Recognition of a DUF3850 domain-containing protein by an antibody Fv

The surface covered by this antibody Fv lay mostly on the strands of its target, a DUF3850 domain-containing protein, and extended into neighbouring loops and the C-terminal tail. It mixed charged side chains with aliphatic and aromatic patches and exposed backbone groups.

Target sequence: MKVFTTSGLYEIREHRVKIFPSYFEAQVTNSKNFEIRKNDRNYQVGDLLILEEYDPTTENYTGREVHCLITYMTAFKQKPGYVVLGTRKLGTA

Starting binder sequence: VH: QVQLVQSGAEVKKPGSSVKVSCKASGGTFTSFYIHWVRQAPGQGLEWIGRIDTDDLIANYNQKFKGRATITADKSTSTAYMELSSLRSEDTAVYYCARHEHNSAIGFQYWGQGTLVTVSS VL: QIQLTQSPSSLSASVGDRVTITCSASSSILRLYWYQQKPGKAPKAWIYYTSFLLSGVPSRFSGSGSGTDYTLTISSLQPEDFATYYCQQSFSLQETFGGGTKVEIK

The two are predicted to dock like this:
């Protein structure tokens, strides 16, 4: 579904992805401001990326999440099908 | 033509379990979440949980953790919600809803609902 | 878990009236969704990301808000708008719905 804004046709896109606790913590502390992912979601700059903390040892989501904006994207020197996403954290819940 | 078709109405006794199915058609089965939402007669909507159809990992409303089990079968494009230890207050219409992985629209496509009645 | 409080729980209005429904969250969220439900039918996605209308939703509907306070407004109520409206948050992993607002004909 498409909507129009003063700047033209716009579609809001959002991606919810699992992230393991150590990488999640790195995003929380700003030690990490990027994601390397298989581009099976057709990521675009300007999309929202929701990092949902999932603990594989308990096989459960922990309930923590980080909301990011994709600010940059490149496949330069990546394995085929993989991209580097530059991320900027948005406000907390 | 996205479509979600749910299994038929069920009448259950207290203490038993129910398993409701939701067959998805249209698009790629592994590209969305299936959410389960219930509505007791004359009441509002209550989220039970969801499953990611790609990795088959579920996330539950804390209220239902321990009683609800959400699964999916990629080979039949079907999601399931099982609720155990049924009580009269579990009488409700149970809906499945589809939420695309890359969409901010939320629960865009809904099944027709399955009435589950729990009575002695 | 974020609780959503809708107000009013029901209202009676005439065709042509301006109707405003509010949804208040127990803590700040970035976005809110609205669903329309008619008796005996599944809910329909109506407004997403606070203010964007789904395809086929009449322009008399609008959504606004931020933080904890959100509204759905119908500028001139029509006969087909009599329904129950639910707000929903998908900001946290624990999805929640508001209690609903039933819009009835006066």
């Amino acid at each position: 579904m498409k909507v129009f804004t003063t700047s033209g046709l716009y579609e809001i896109r959002e991606h919810r992805v699992k992230i393991f606790p150590s990488y999640f913590e790195a995003q929380v502390t700003n030690s990490k401001n990027f994601e390397i992912r298989k581009n099976d979601r057709n990521y675009q700059v300007g999309d929202l990326l929701i990092l949902e903390e999932y603990d594989p040892t308990t096989e459960n989501y922990t309930g923590r999440e980080v909301h990011c904006l994709i600010t940059y994207m490149t496949a330069f020197k990546q394995k085929p099908g993989y991209v580097v996403l530059g991320t900027r954290k948005l406000g907390t819940a | 033509q996205v479509q979600l078709v749910q299994s038929g109405a069920e009448v259950k006794k207290p203490g038993s379990s129910v398993k409701v199915s939701c067959k998805a058609s249209g698009g790629t089965f592994t590209s969305f979440y299936i959410h389960w939402v219930r509505q007791a007669p004359g009441q509002g909507l209550e989220w039970i949980g969801r499953i990611d159809t790609d990795d088959l990992i579920a996330n539950y409303n804390q209220k239902f953790k321990g009683r609800a089990t959400i699964t999916a079968d990629k080979s039949t494009s079907t999601a399931y919600m099982e609720l155990s230890s049924l009580r009269s207050e579990d009488t409700a219409v149970y809906y499945c809803a589809r939420h695309e992985h890359n969409s901010a629209i939320g629960f865009q496509y809904w099944g027709q609902g399955t009435l589950v009645t729990v009575s002695s | 878990q974020i609780q959503l409080t809708q107000s009013p729980s029901s209202l009676s209005a005439s065709v042509g009236d301006r109707v405003t429904i509010t949804c208040s969250a127990s803590s700040s969220i970035l976005r809110l969704y609205w669903y329309q439900q008619k008796p005996g039918k599944a809910p329909k996605a109506w407004i997403y990301y606070t203010s964007f209308l789904l395809s086929g939703v009449p322009s008399r509907f609008s959504g606004s808000g931020s933080g904890t306070d959100y509204t759905l407004t119908i500028s001139s109520l029509q006969p087909e708008d009599f329904a129950t409206y639910y707000c929903q948050q998908s900001f946290s992993l624990q999805e929640t719905f508001g209690g609903g607002t039933k819009v009835e004909i006066k």

All structures and outcomes described here came from computation, without measurement, and real binding may differ. Binder residues are marked HC (heavy chain) or LC (light chain), and unmarked residues belong to the target. Numbering runs sequentially along each chain and follows no antibody scheme. Each round was compared with the parent sequence, the best design up to that point.

1. LC L93R was predicted to leave the binder holding the target about as tightly as before. In CDR-L3, the leucine had rested against Glu52, Tyr61 and Gly63 while its backbone hydrogen-bonded to Glu65. Arginine kept the Tyr61 contact and formed a salt bridge with Glu52, but the pose shifted and HC Arg50 lost its own bridge to that glutamate. One charge pair apparently replaced another, and leucine was retained.

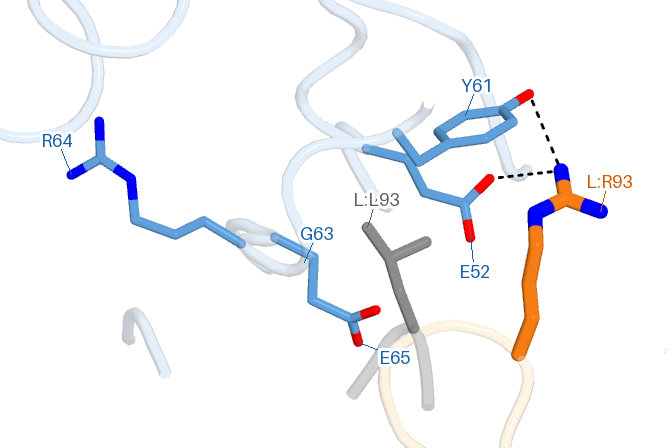
LC L93R beside Glu52, Tyr61 and Glu65, with the old side chain gray, the new one orange and target residues blue. In every panel, a dashed line is a polar contact in that particular model; the text goes by what most predictions agree on, which may be fewer bonds.

2. Against the parent sequence, LC F52Y came out roughly equivalent in predicted binding and was set aside. The CDR-L2 ring stayed on Ile12 and exchanged Val3 for Tyr10, suggesting that this patch accepted either aromatic residue.

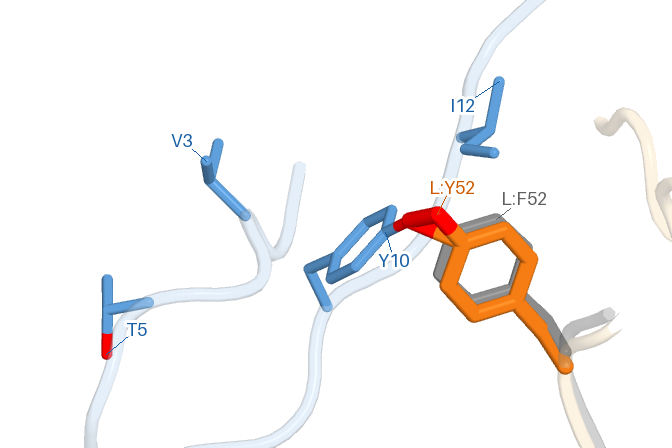
LC F52Y with Val3, Tyr10 and Ile12.

3. The expected effect of LC Y49F on affinity was negligible. This CDR-L2 tyrosine had lain against Ile12 and Leu48, whereas phenylalanine touched only Leu48. The hydroxyl seemed to matter little beside these nonpolar partners, and the parent sequence stood.

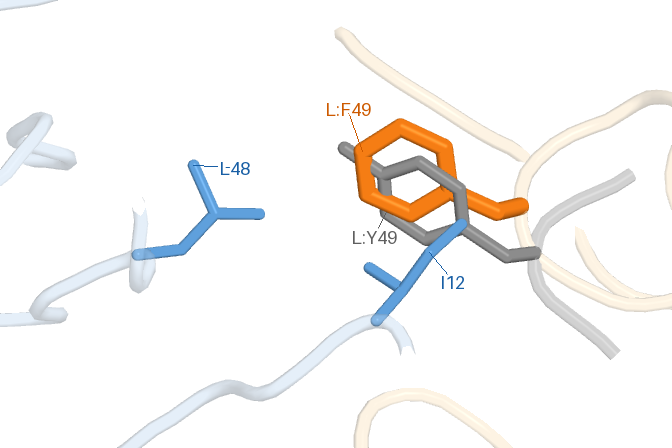
LC Y49F with Ile12 and Leu48.

4. Under HC H101S, predicted binding was far worse, and the mutation was discarded. The CDR-H3 histidine had leaned on Arg41. Serine may have been too small to fill its place, but the variant could not be positioned reliably on the target, so its contacts were unknown.

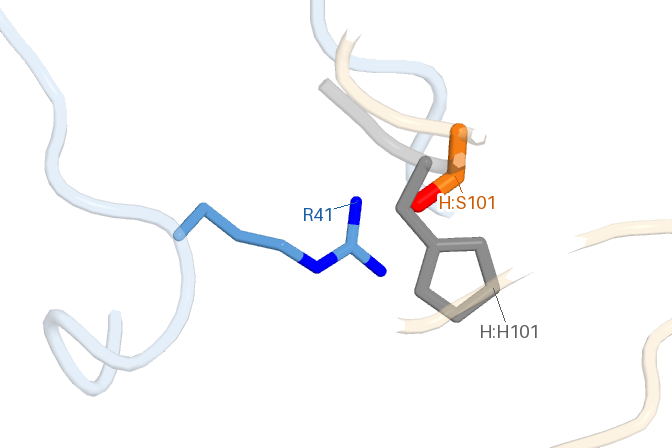
HC H101S with Arg41.

5. Given HC I57F, the binder was expected to bind far more weakly. The CDR-H2 isoleucine had nestled among Lys18, Tyr54 and Tyr61. A larger, rigid ring perhaps did not fit there, although no dependable structure emerged to show this. Isoleucine stayed.

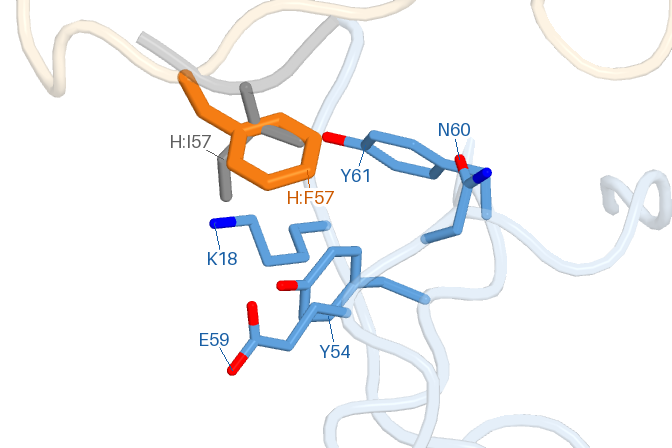
HC I57F with Lys18, Tyr54 and Tyr61.

6. HC H101K left the modelled grip on the target much as it was, and was not adopted. Packing against Arg41 gave way to a hydrogen bond between the lysine backbone and that of Arg16. The pose shifted, HC Tyr33 lost its bond to Arg16, and HC Asp55 gained one to Tyr61. Read alongside the serine result, this suggested that side-chain size mattered more here than the histidine ring itself.

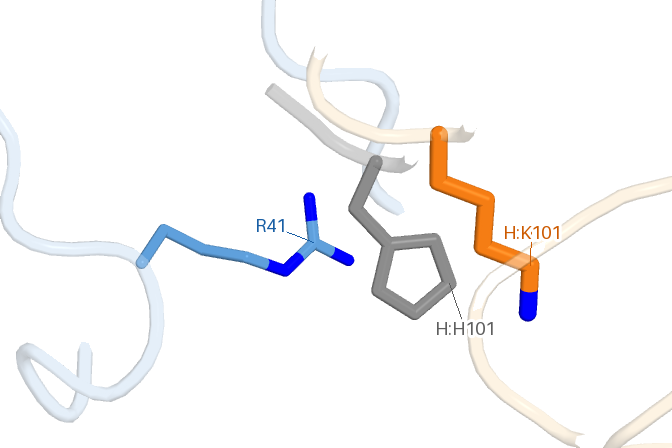
HC H101K with Arg41.

7. Compared with the parent sequence, HC N59S was computed to bind about equally well. The CDR-H2 asparagine had packed against Tyr61, which the shorter serine only grazed. Contacts from LC Ser90 to Arg16 and LC Phe91 to His67 also disappeared, apparently at little cost. Asparagine was retained.

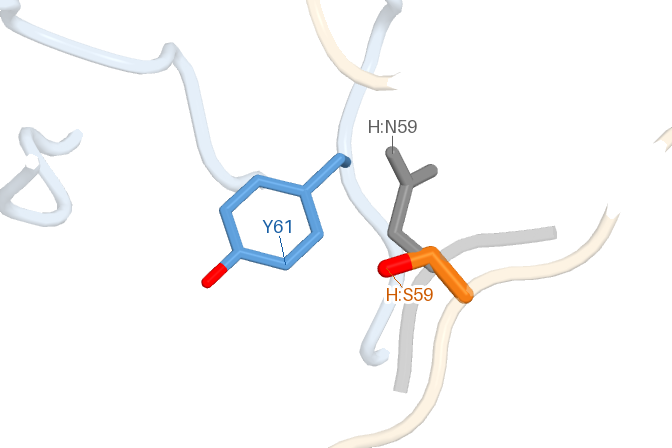
HC N59S with Tyr61.

8. The predicted effect of LC I29V on affinity was beneficial, and the variant became the parent sequence. Neither residue at this CDR-L1 position made lasting contact with the target, so the contacts did not explain the gain. The smaller side chain may have let the loop settle differently.

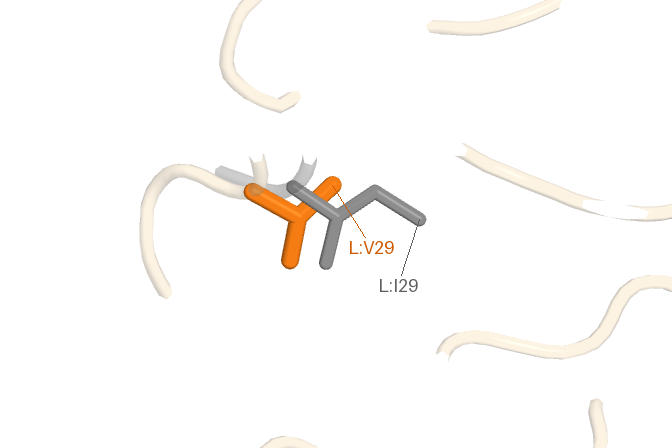
LC I29V, with no target residue near enough to be drawn.

9. Under LC L30F, modelled binding was worse, and leucine remained in the parent sequence. This CDR-L1 leucine had rested on His67, while phenylalanine lay against Leu90 in the tail instead. The new contact presumably did not make up for leaving the histidine.

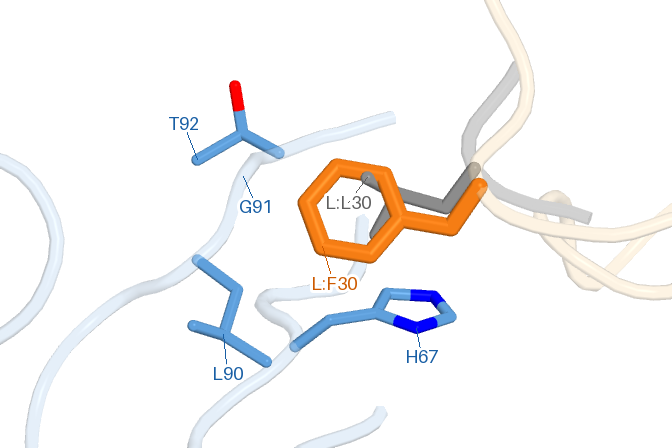
LC L30F with His67, Leu90, Gly91 and Thr92.

10. Given LC S92N, the binder was expected to bind better, and the mutation was carried forward. In the current parent sequence, the CDR-L3 serine only brushed Glu65. Asparagine hydrogen-bonded to that residue through its backbone and also reached the Glu65 backbone with its side-chain amide. This closer attachment plausibly outweighed a lost bond between LC Ser90 and Arg16.

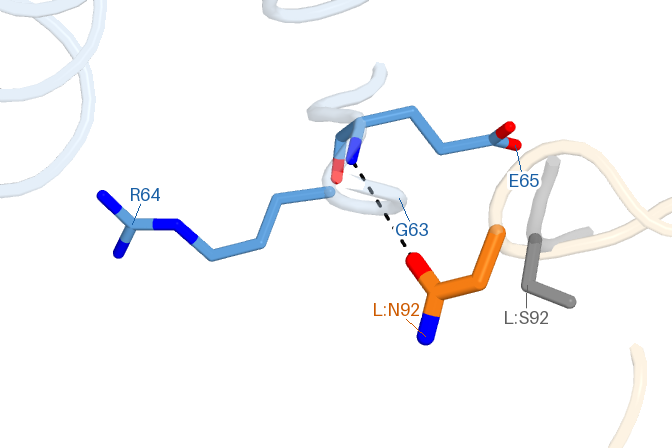
LC S92N with Gly63, Arg64 and Glu65.

11. LC Y48R was predicted to make the binder stick neither more nor less tightly, and was left out. The framework tyrosine had covered Ile12 and hydrogen-bonded to the Tyr10 backbone. Arginine instead paired with Glu11 and bonded to the Ile12 backbone. CDR-H3 gained contacts, but HC Tyr33, HC Ile57 and HC Asn59 lost some, so the changes may have cancelled.

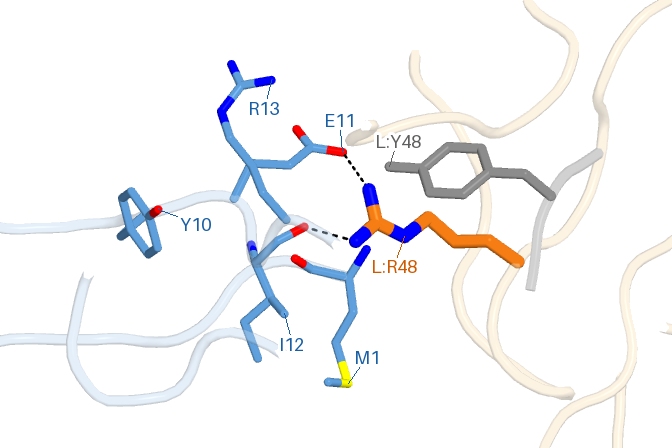
LC Y48R with Tyr10, Glu11 and Ile12.

12. Against the parent sequence that now carried LC Asn92, LC L30F came out better in predicted binding and was kept. Leucine had touched His67 and Ala93. This time phenylalanine preserved both contacts and added Thr92, although the LC Asn92 side chain lost its bond to the Glu65 backbone. Only LC S92N separated this background from that of round 9, so it probably allowed the ring to reach the tail without leaving His67.

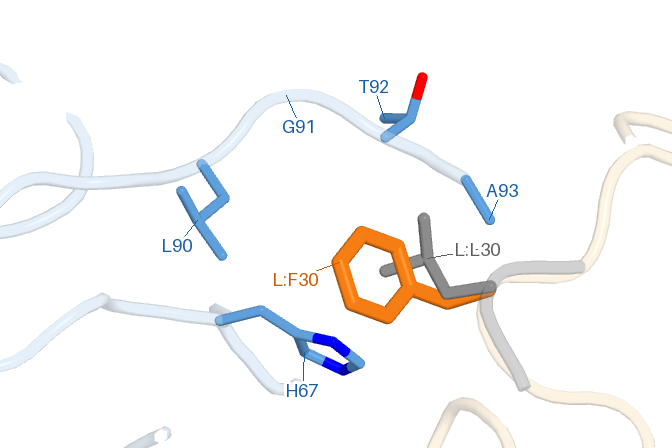
LC L30F with His67, Thr92 and Ala93.

13. The computed effect of LC L93I on affinity was strongly detrimental, and leucine stayed. Isoleucine still met Glu52 and Tyr61 but lost the Gly63 contact and the backbone bond to Glu65, while heavy-chain contacts rearranged. Arginine had given up the same interactions without penalty in round 1, perhaps because its salt bridge compensated. Isoleucine offered no charge, and its branching next to the backbone may have strained the loop.

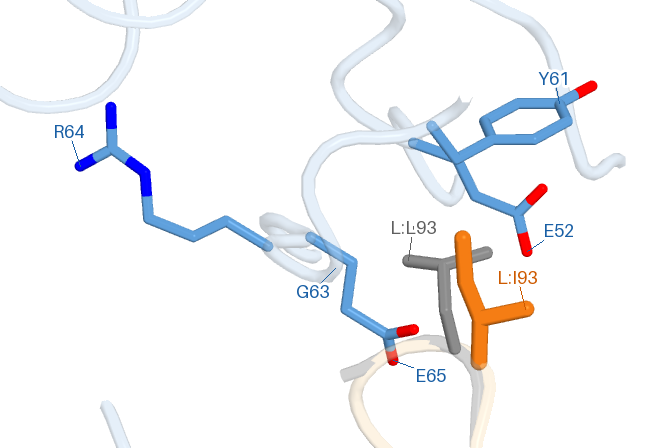
LC L93I with Glu52, Tyr61, Gly63 and Glu65.

14. Under LC S55T, predicted binding was essentially unaffected, and the parent sequence stood. Neither serine nor threonine at this CDR-L2 position engaged the target consistently, which probably left the added methyl group with little to do.

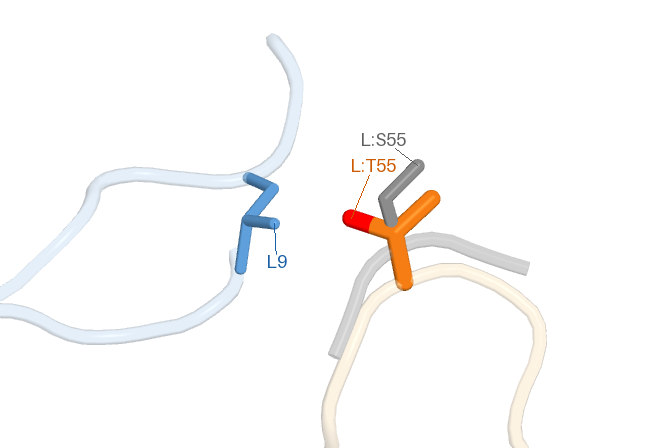
LC S55T with Leu9.

15. Given LC N92T, the binder was expected to bind far worse, so asparagine was retained. It had packed against Gly63 and held Glu65 through a backbone hydrogen bond, whereas threonine scarcely reached Glu65. LC Ser90 and LC Phe91 gained backbone bonds, but LC Phe30 came away from His67, Thr92 and Ala93. This again suggested that LC positions 30 and 92 were coupled.

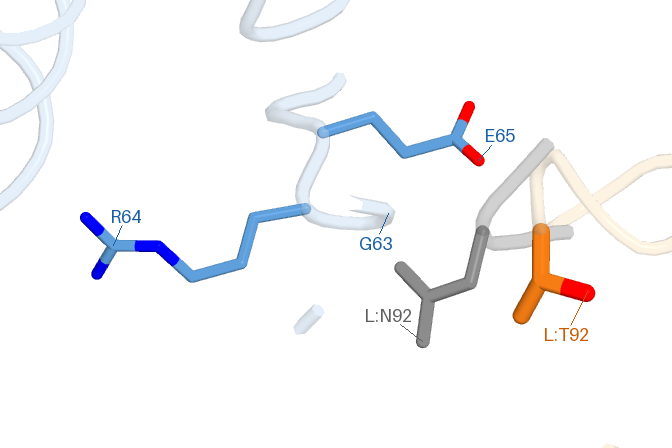
LC N92T with Gly63, Arg64 and Glu65.

16. LC R31Y was predicted to make the binder stick more tightly, and was adopted. The CDR-L1 arginine had formed a salt bridge with Glu14 and a hydrogen bond to His67. Tyrosine hydrogen-bonded to both Glu14 and Arg16 and laid its ring against His67, while LC Ser28 gained a bond to the Ala93 backbone. A neutral hydroxyl, able to donate and accept, probably suited these adjacent opposite charges better than a cation did.

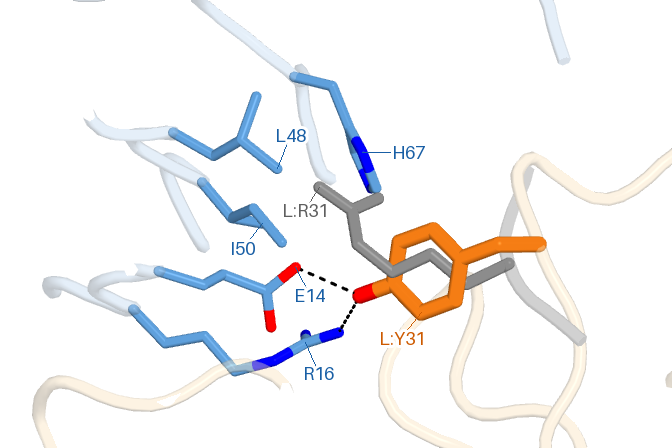
LC R31Y with Glu14, Arg16 and His67.

The best design overall carried LC I29V+L30F+R31Y+S92N and an unchanged heavy chain. Its interface was modelled with confidence, and its predicted binding was far better than that of the starting design.

Final binder sequence: VH: QVQLVQSGAEVKKPGSSVKVSCKASGGTFTSFYIHWVRQAPGQGLEWIGRIDTDDLIANYNQKFKGRATITADKSTSTAYMELSSLRSEDTAVYYCARHEHNSAIGFQYWGQGTLVTVSS VL: QIQLTQSPSSLSASVGDRVTITCSASSSVFYLYWYQQKPGKAPKAWIYYTSFLLSGVPSRFSGSGSGTDYTLTISSLQPEDFATYYCQQSFNLQETFGGGTKVEIK

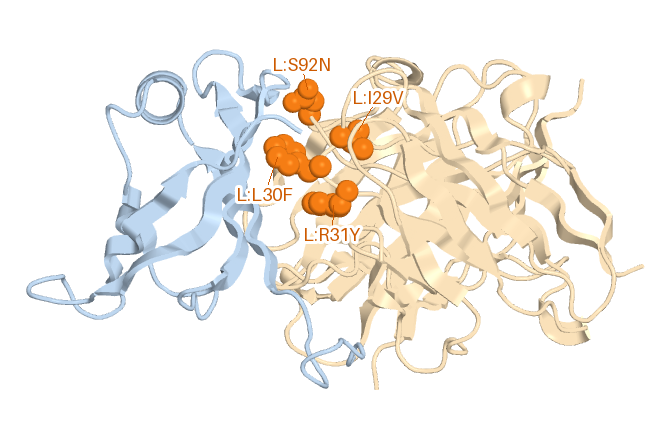
The whole final complex, with the target pale blue, the binder pale orange and side chains that differ from the start shown as orange spheres.

Taken together, the predictions favored aromatic residues around His67: tyrosine at LC 31 to link Glu14 and Arg16, and phenylalanine at LC 30 to reach the tail, the latter only with asparagine at LC 92. Along Gly63 and Glu65 they favored LC Asn92 and LC Leu93, both with backbones hydrogen-bonded to the target. Valine was preferred at LC 29 despite making no steady contact. On the heavy chain, they favored isoleucine at HC 57 against Lys18, Tyr54 and Tyr61, and a sizeable residue such as histidine or lysine at HC 101. The patch around Ile12 tolerated the alternatives tried at LC 48, 49 and 52, and new salt bridges to Glu11 or Glu52 brought no net gain. The changes to avoid, by these predictions, were β-branched residues at LC 92 or 93, a bulky ring at HC 57 and a side chain as small as serine at HC 101.